Scientist: What surface does this nanobody cover? Its target is PTS sugar transporter subunit IIB from Amnibacterium.

The target sequence is MQILTVCGAGVGTSEILRVTAQRALQRLGIEAVVTATDAEHVAALADDAQVILATSEKIASIGRTYAQVIVVDNILDQAEVEAKLADALD

The starting binder is QLQLVESGGGLVQAGGSLRLSCTASGSSNGLGWFRQGPGKEREFVAVINSSNGTTYYVDSVKGRFTISRDNAKNTLYLQMNSLKSEDTAVYYCAALLLVRGEWRLYWGKGTRVTVSS

In silico complex, binder last:
Amino acid sequence: MQILTVCGAGVGTSEILRVTAQRALQRLGIEAVVTATDAEHVAALADDAQVILATSEKIASIGRTYAQVIVVDNILDQAEVEAKLADALD
Amino acid sequence: QLQLVESGGGLVQAGGSLRLSCTASGSSNGLGWFRQGPGKEREFVAVINSSNGTTYYVDSVKGRFTISRDNAKNTLYLQMNSLKSEDTAVYYCAALLLVRGEWRLYWGKGTRVTVSS
Repeated sequence: MQILTVCGAGVGTSEILRVTAQRALQRLGIEAVVTATDAEHVAALADDAQVILATSEKIASIGRTYAQVIVVDNILDQAEVEAKLADALD
Repeated sequence: QLQLVESGGGLVQAGGSLRLSCTASGSSNGLGWFRQGPGKEREFVAVINSSNGTTYYVDSVKGRFTISRDNAKNTLYLQMNSLKSEDTAVYYCAALLLVRGEWRLYWGKGTRVTVSS
């Protein structure tokens, strides 16, 4: 399973969301490759991804993907990300 | 105006240890460290959640680096043990804030760490 993380403020915040998501996936027992990207590159990577974790639906090119889009409110909230991934992947 | 001042960088031999400090002038949702090696892009190292103290690390530093915070001094630390030549970089203190619904990073000026073999 391939998961992308995207924050509108750049790759640095997307990497923070990536590590939050990796911790949530470990607690759920789900194997996935999580890749941090940005709004400029997300469309090119989305064809190979099953899930996109994003801080808003307004991030460019997300609405043109087969991947399931999950909106995260707090990129440092492991419990939020865990709950949203569990709901989406169960 | 949030300001971040790093200190503690220097030259250290491989296998050695170094402690970085960062003093922040205000509050944030998270405080952390990024680094930029020669000819490389800036990469995430570690972050601490300001509200609950939860710590996150990039895999390459787990077990070797420890992020911590002294709330009384509003000071962030990075304890770096078992240093390797690939840890050579400029280390940046970073503050994570939610501003008008967007997550943003604010940067210090950096402190240089050089690991010699």

Colleague: It covers a helical stretch from Gly12 to Arg23, including hydrophobic Ile16 and Val19, and a loop from Asp73 to Leu76. The binder's Phe34 and Phe44 lie against the helix, Val47 meets the loop, and Leu96 touches both. Numbering is sequential along each chain, not by an antibody scheme. All structures and binding outcomes here are predictions, with no measurements behind them.

Scientist: How does a variant with Trp103→Ser and Leu105→Tyr bind?

Colleague: Far more weakly than the parent sequence, the predictions say. Trp103 contacts the target's Thr13, Thr55, Asn74 and Ile75 and hydrogen-bonds to its Asp73 backbone, while Leu105 covers its Gly12 and Thr13. The variant has no reliable placement. Losing the large ring may matter, but the swaps are not separated.

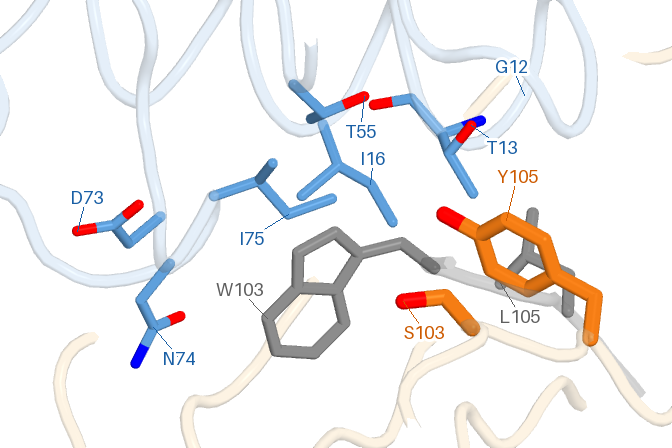
Trp103→Ser and Leu105→Tyr overlaid on the parent pose, with old side chains gray, new ones orange, and target residues, including Thr13 and Asp73, blue. These views use one predicted model apiece and draw its polar contacts as dashes; the discussion ignores those that don't recur across predictions.

Scientist: Is complex formation favoured by Asn29→Thr with Asn49→Tyr?

Colleague: It is strongly disfavoured in the model. Position 29 grazes target Leu76 either way. Tyr49 still touches Leu76, but trades asparagine's hydrogen bond to that backbone for one to target Thr20, possibly a poor exchange.

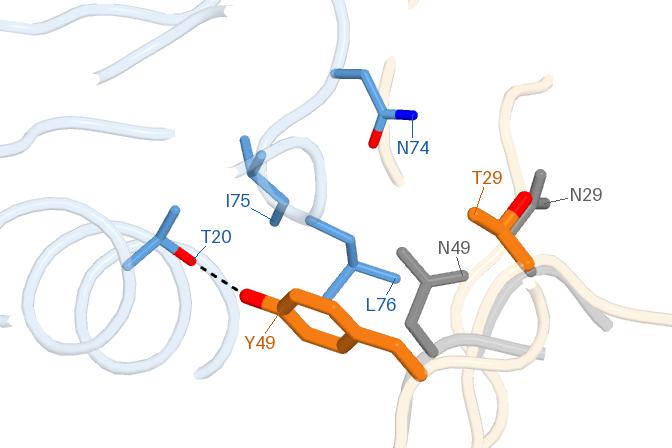
Asn49→Tyr and Asn29→Thr with target Thr20 and Leu76.

Scientist: Should Tyr56→His enhance or reduce affinity?

Colleague: A large reduction is expected. Tyr56 rests on the target's Val19, Thr20, Arg23 and Leu76 and hydrogen-bonds to the Leu76 backbone. The smaller, more polar histidine bonds instead to the target backbone at Ala9 and Gly10. The binder's Asn49 and Trp103 lose their hydrogen bonds, suggesting it shifts altogether.

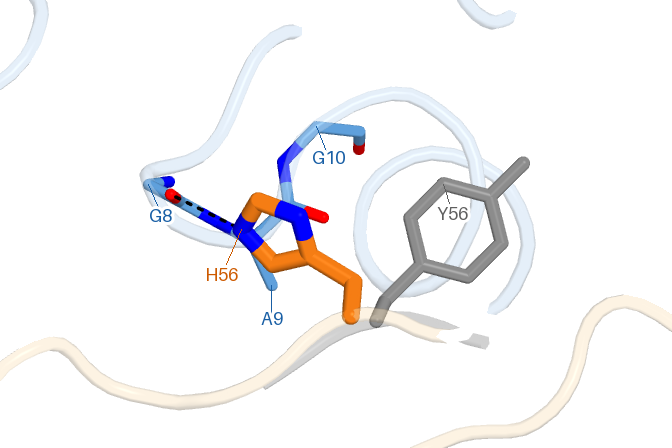
Tyr56→His near target Ala9 and Gly10, with the old binder overlaid on the new pose.

Scientist: How does binding compare with Asn29→Ile and Val99→Ile?

Colleague: It is predicted to be much weaker. Neither isoleucine keeps a target contact, whereas Asn29 brushes Leu76. Asn49 also stops packing against target Leu76, and Trp103 loses its bond to target Asp73, so the harm seems indirect.

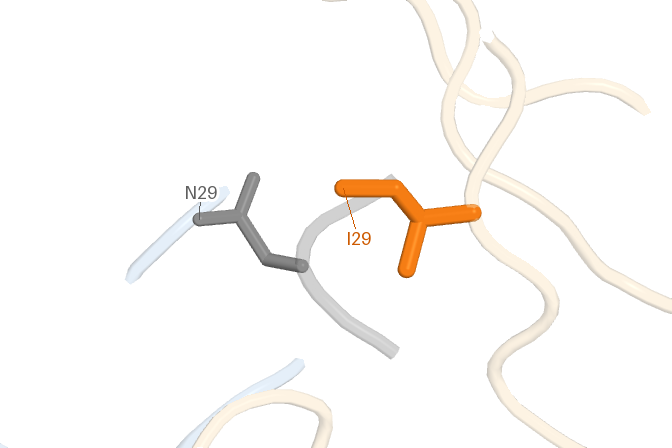
Asn29→Ile, with the old binder overlaid on the new pose and no target residue nearby.

Scientist: Do Gly30→Phe and Thr54→Arg favour the complex?

Colleague: They heavily disfavour it in the prediction. The original residues only skim target Leu76 and Arg23, respectively, and the variant finds no dependable pose. Crowding by phenylalanine or repulsion between arginines could be responsible.

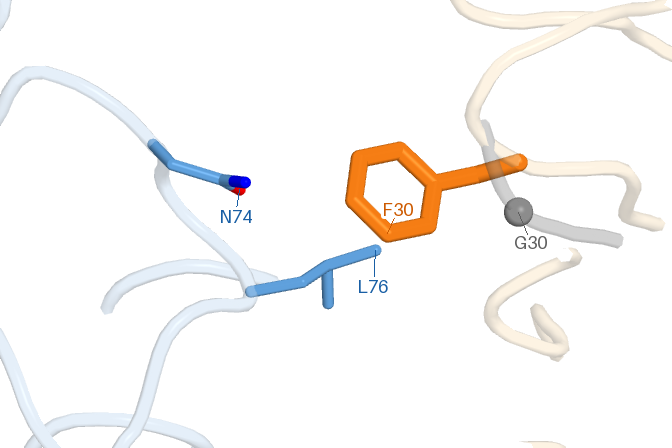
Gly30→Phe with target Asn74 and Leu76.

Scientist: What should Asn29→Ser alone do to affinity?

Colleague: It is expected to reduce it sharply. Asn29 has only a glancing contact with target Leu76, yet serine leaves the binder without a convincing placement. The contacts don't explain this.

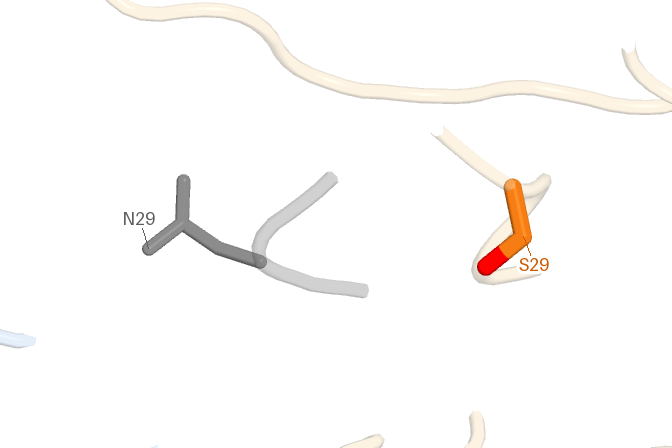
Asn29→Ser overlaid on the parent pose, with no target residue nearby.

Scientist: How does the variant with Leu31→Met and Tyr56→Phe bind?

Colleague: More tightly in the model, and it becomes the parent sequence. Position 31 has no lasting target contact either way. Without the hydroxyl, Phe56 gives up target Leu76, hydrogen bond included, but keeps Val19, Thr20 and Arg23 and adds Gln78. Trp103 leaves target Thr13. A plain aromatic ring apparently suits this patch, though neither swap can take sole credit.

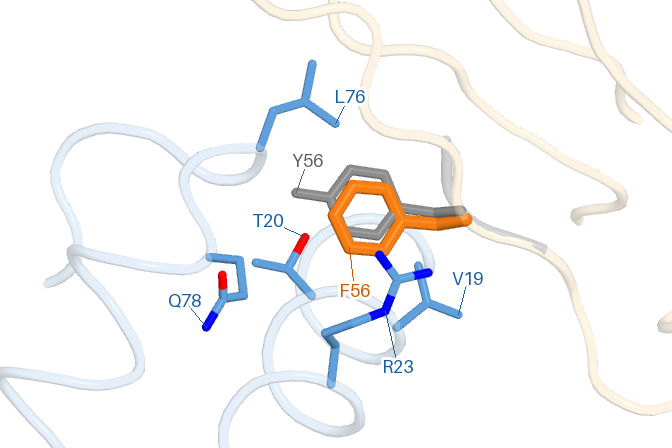
Tyr56→Phe with target Val19, Thr20, Arg23, Leu76 and Gln78.

Scientist: Is association favoured or disfavoured by Leu105→Phe?

Colleague: Disfavoured, as computed. The ring keeps target Thr13 but exchanges Gly12 for Ala9 and Val11. Despite gains elsewhere, including a salt bridge from binder Asp59 to target Arg18, the binder's Phe34, Phe44 and Phe56 each lose a helix contact. The added bulk may tilt the binder.

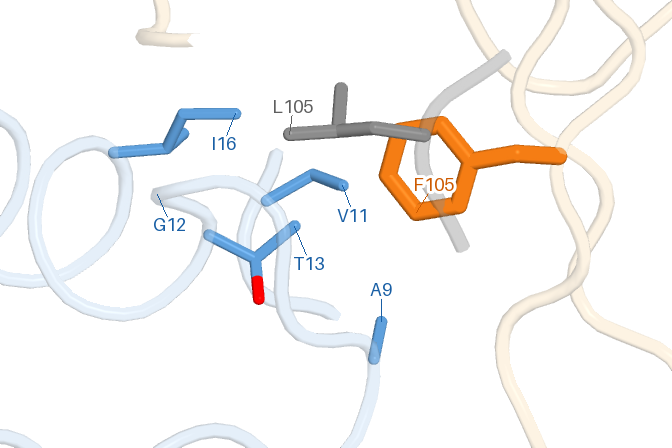
Leu105→Phe with target Ala9, Val11, Gly12 and Thr13.

Scientist: Is Thr54→Ser affinity-enhancing or affinity-reducing?

Colleague: It is expected to be neither, so threonine stays. Removing its methyl group costs only a faint touch on target Arg23, which seems to contribute little.

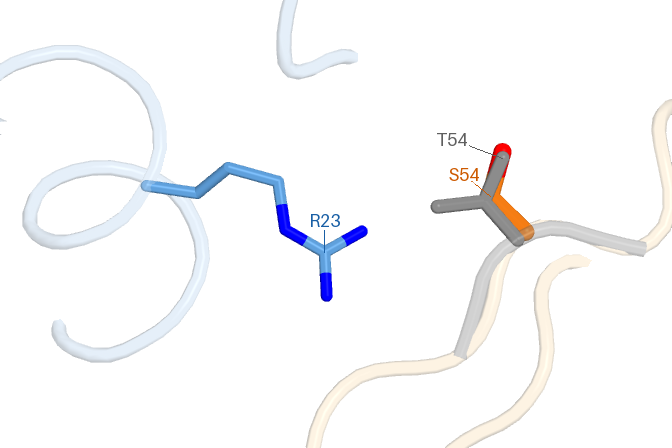
Thr54→Ser with target Arg23.

Scientist: Describe binding with Leu96→Trp and Trp103→Val.

Colleague: It is modelled as far weaker than for the parent sequence. Leu96 normally nestles against the target's Ile16, Ile75 and Leu76, while Trp103 holds the loop. No trustworthy pose emerges. Tryptophan may overfill the first site, and valine's side chain cannot hydrogen-bond at the second.

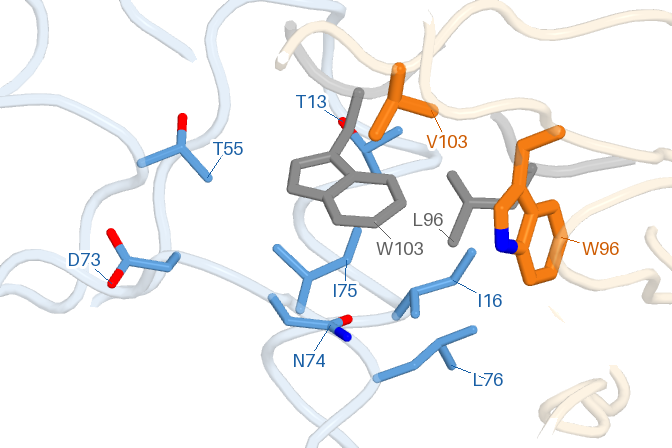
Leu96→Trp and Trp103→Val overlaid on the parent pose, with target Ile16, Asp73 and Ile75.

Scientist: Do Gly30→Ala and Leu96→Tyr favour complex formation?

Colleague: They are predicted to disfavour it greatly. Both add bulk near target Leu76, and the binder cannot be placed with confidence. Space around Leu96 may be tight, although that position never changes alone.

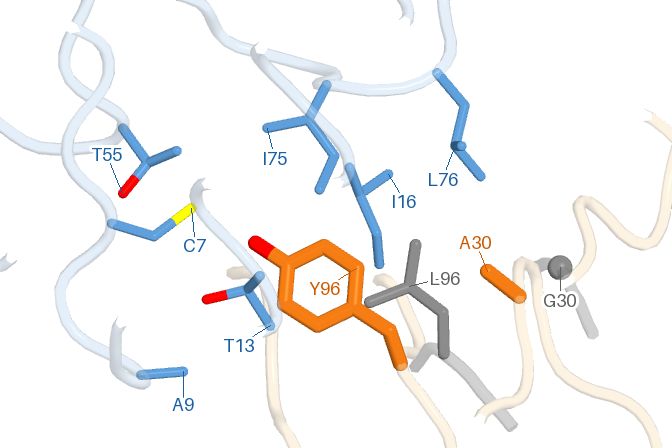
Leu96→Tyr and Gly30→Ala with target Ile16, Ile75 and Leu76.

Scientist: Would Asn49→His raise or lower affinity?

Colleague: A steep fall is expected. Histidine still touches target Leu76 but loses the backbone hydrogen bond. Tyrosine loses it too, suggesting that asparagine's short amide has the geometry this bond needs.

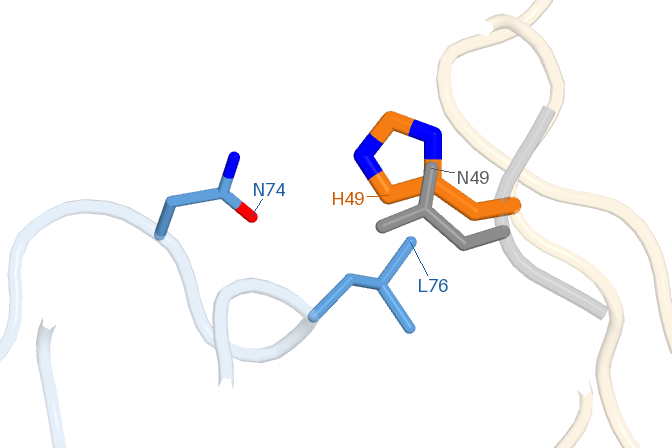
Asn49→His with target Asn74 and Leu76.

Scientist: How does the Phe56→Trp variant compare?

Colleague: Its predicted binding is much weaker. Tryptophan retains the target's Val19 and Arg23 but loses Thr20 and Gln78. Given histidine's result, a six-membered ring seems to fit better than other aromatic shapes.

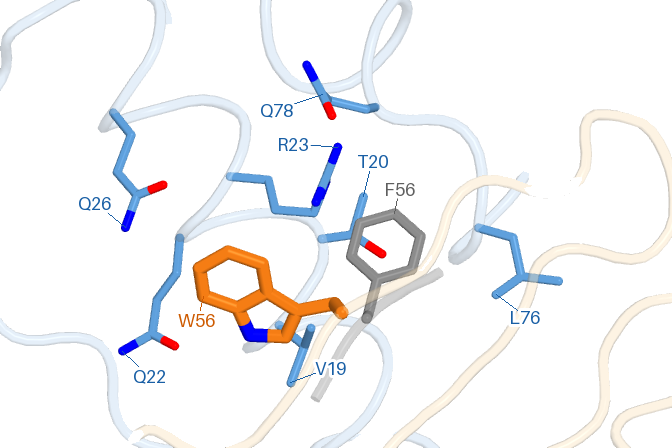
Phe56→Trp with target Val19, Thr20, Arg23 and Gln78.

Scientist: Does the binder swap Thr55→Leu favour the complex?

Colleague: It disfavours it in the model. The hydrogen bond to target Arg23 uses the binder's backbone and survives, and Phe56 even gains target Leu76. The contacts leave this loss unexplained.

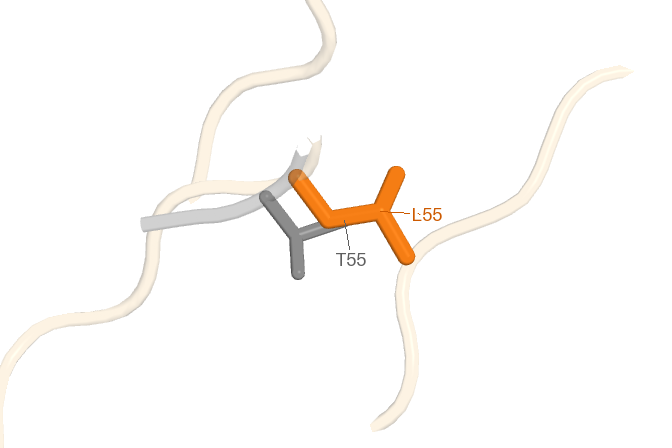
Thr55→Leu, with no target residue close enough to show.

Scientist: What is expected of affinity with Thr54→Asp and Trp103→Lys?

Colleague: A large predicted reduction. Asp54 gains a salt bridge to target Arg23, and Lys103 keeps the bond to target Asp73. However, the ring's packing on the target's Asn74 and Ile75 disappears, and Leu96 leaves target Ile16. Charge pairing apparently cannot make up for that packing.

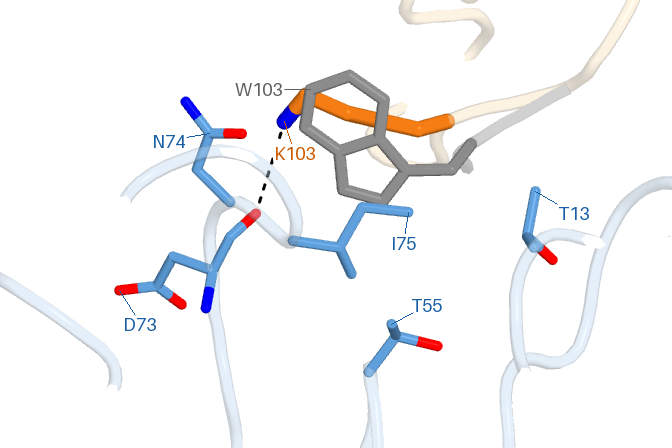
Trp103→Lys with target Asp73, Asn74 and Ile75.

Scientist: How does the Leu105→Trp variant bind?

Colleague: Far more weakly, by prediction. Tryptophan touches the target's Thr13 and Ile16 but leaves Gly12. As with phenylalanine, the salt bridge to target Arg18 appears while the binder's Phe34, Phe44 and Phe56 lose helix contacts. Bulk beside the helix again looks disruptive.

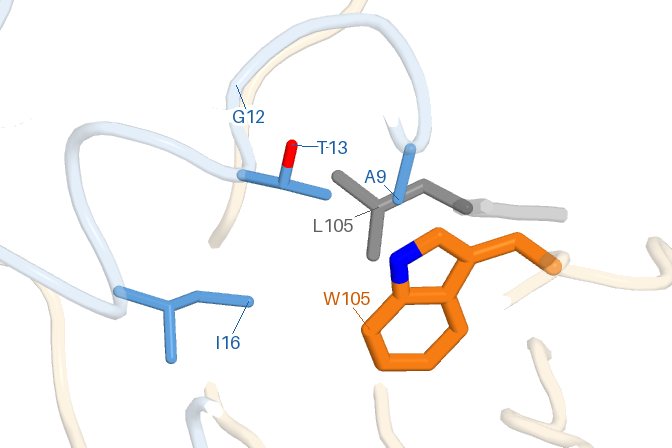
Leu105→Trp with target Gly12, Thr13 and Ile16.

Scientist: Is complex formation favoured by Thr54→Gln?

Colleague: It is favoured in the model, and the swap is kept. Threonine only grazes target Arg23, whereas glutamine hydrogen-bonds to target Gln78, probably thanks to its longer reach. Phe56 also regains target Leu76, though some losing variants share that contact.

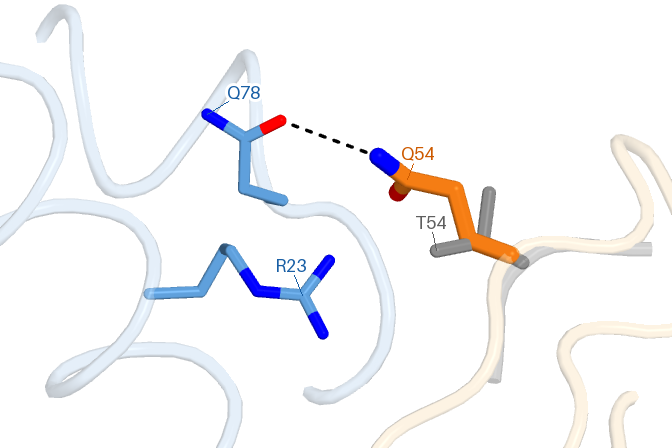
Thr54→Gln with target Arg23 and Gln78.

Scientist: Which design is best overall?

Colleague: The one carrying Leu31→Met, Thr54→Gln and Tyr56→Phe. It is predicted to bind better than the starting nanobody, with a confidently modelled interface.

Its sequence is QLQLVESGGGLVQAGGSLRLSCTASGSSNGMGWFRQGPGKEREFVAVINSSNGQTFYVDSVKGRFTISRDNAKNTLYLQMNSLKSEDTAVYYCAALLLVRGEWRLYWGKGTRVTVSS

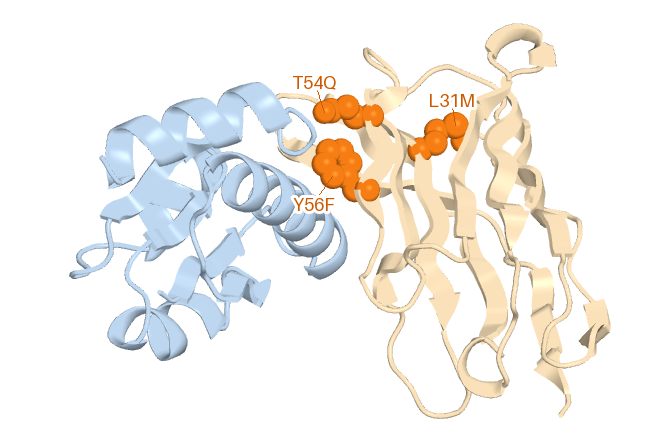
The whole final complex, with the target pale blue, the binder pale orange and the changed side chains as orange spheres.

Scientist: So what does this target want from a binder?

Colleague: The predictions favour closely fitted hydrophobic side chains over its helix: phenylalanines at binder positions 34, 44 and 56, and leucines at 96 and 105. Along its loop, they favour Val47 for packing, with Asn49 and Trp103 both packing and hydrogen-bonding to the backbone. At the edge, glutamine at 54 supplies an amide that reaches target Gln78.

They argue against rings at 49, 105 and probably 96, histidine or tryptophan at 56, and leucine at 55. Every variant that replaces Trp103, Asn29 or Gly30 fares poorly, though mostly in paired swaps. They also discourage trading established packing for a new salt bridge.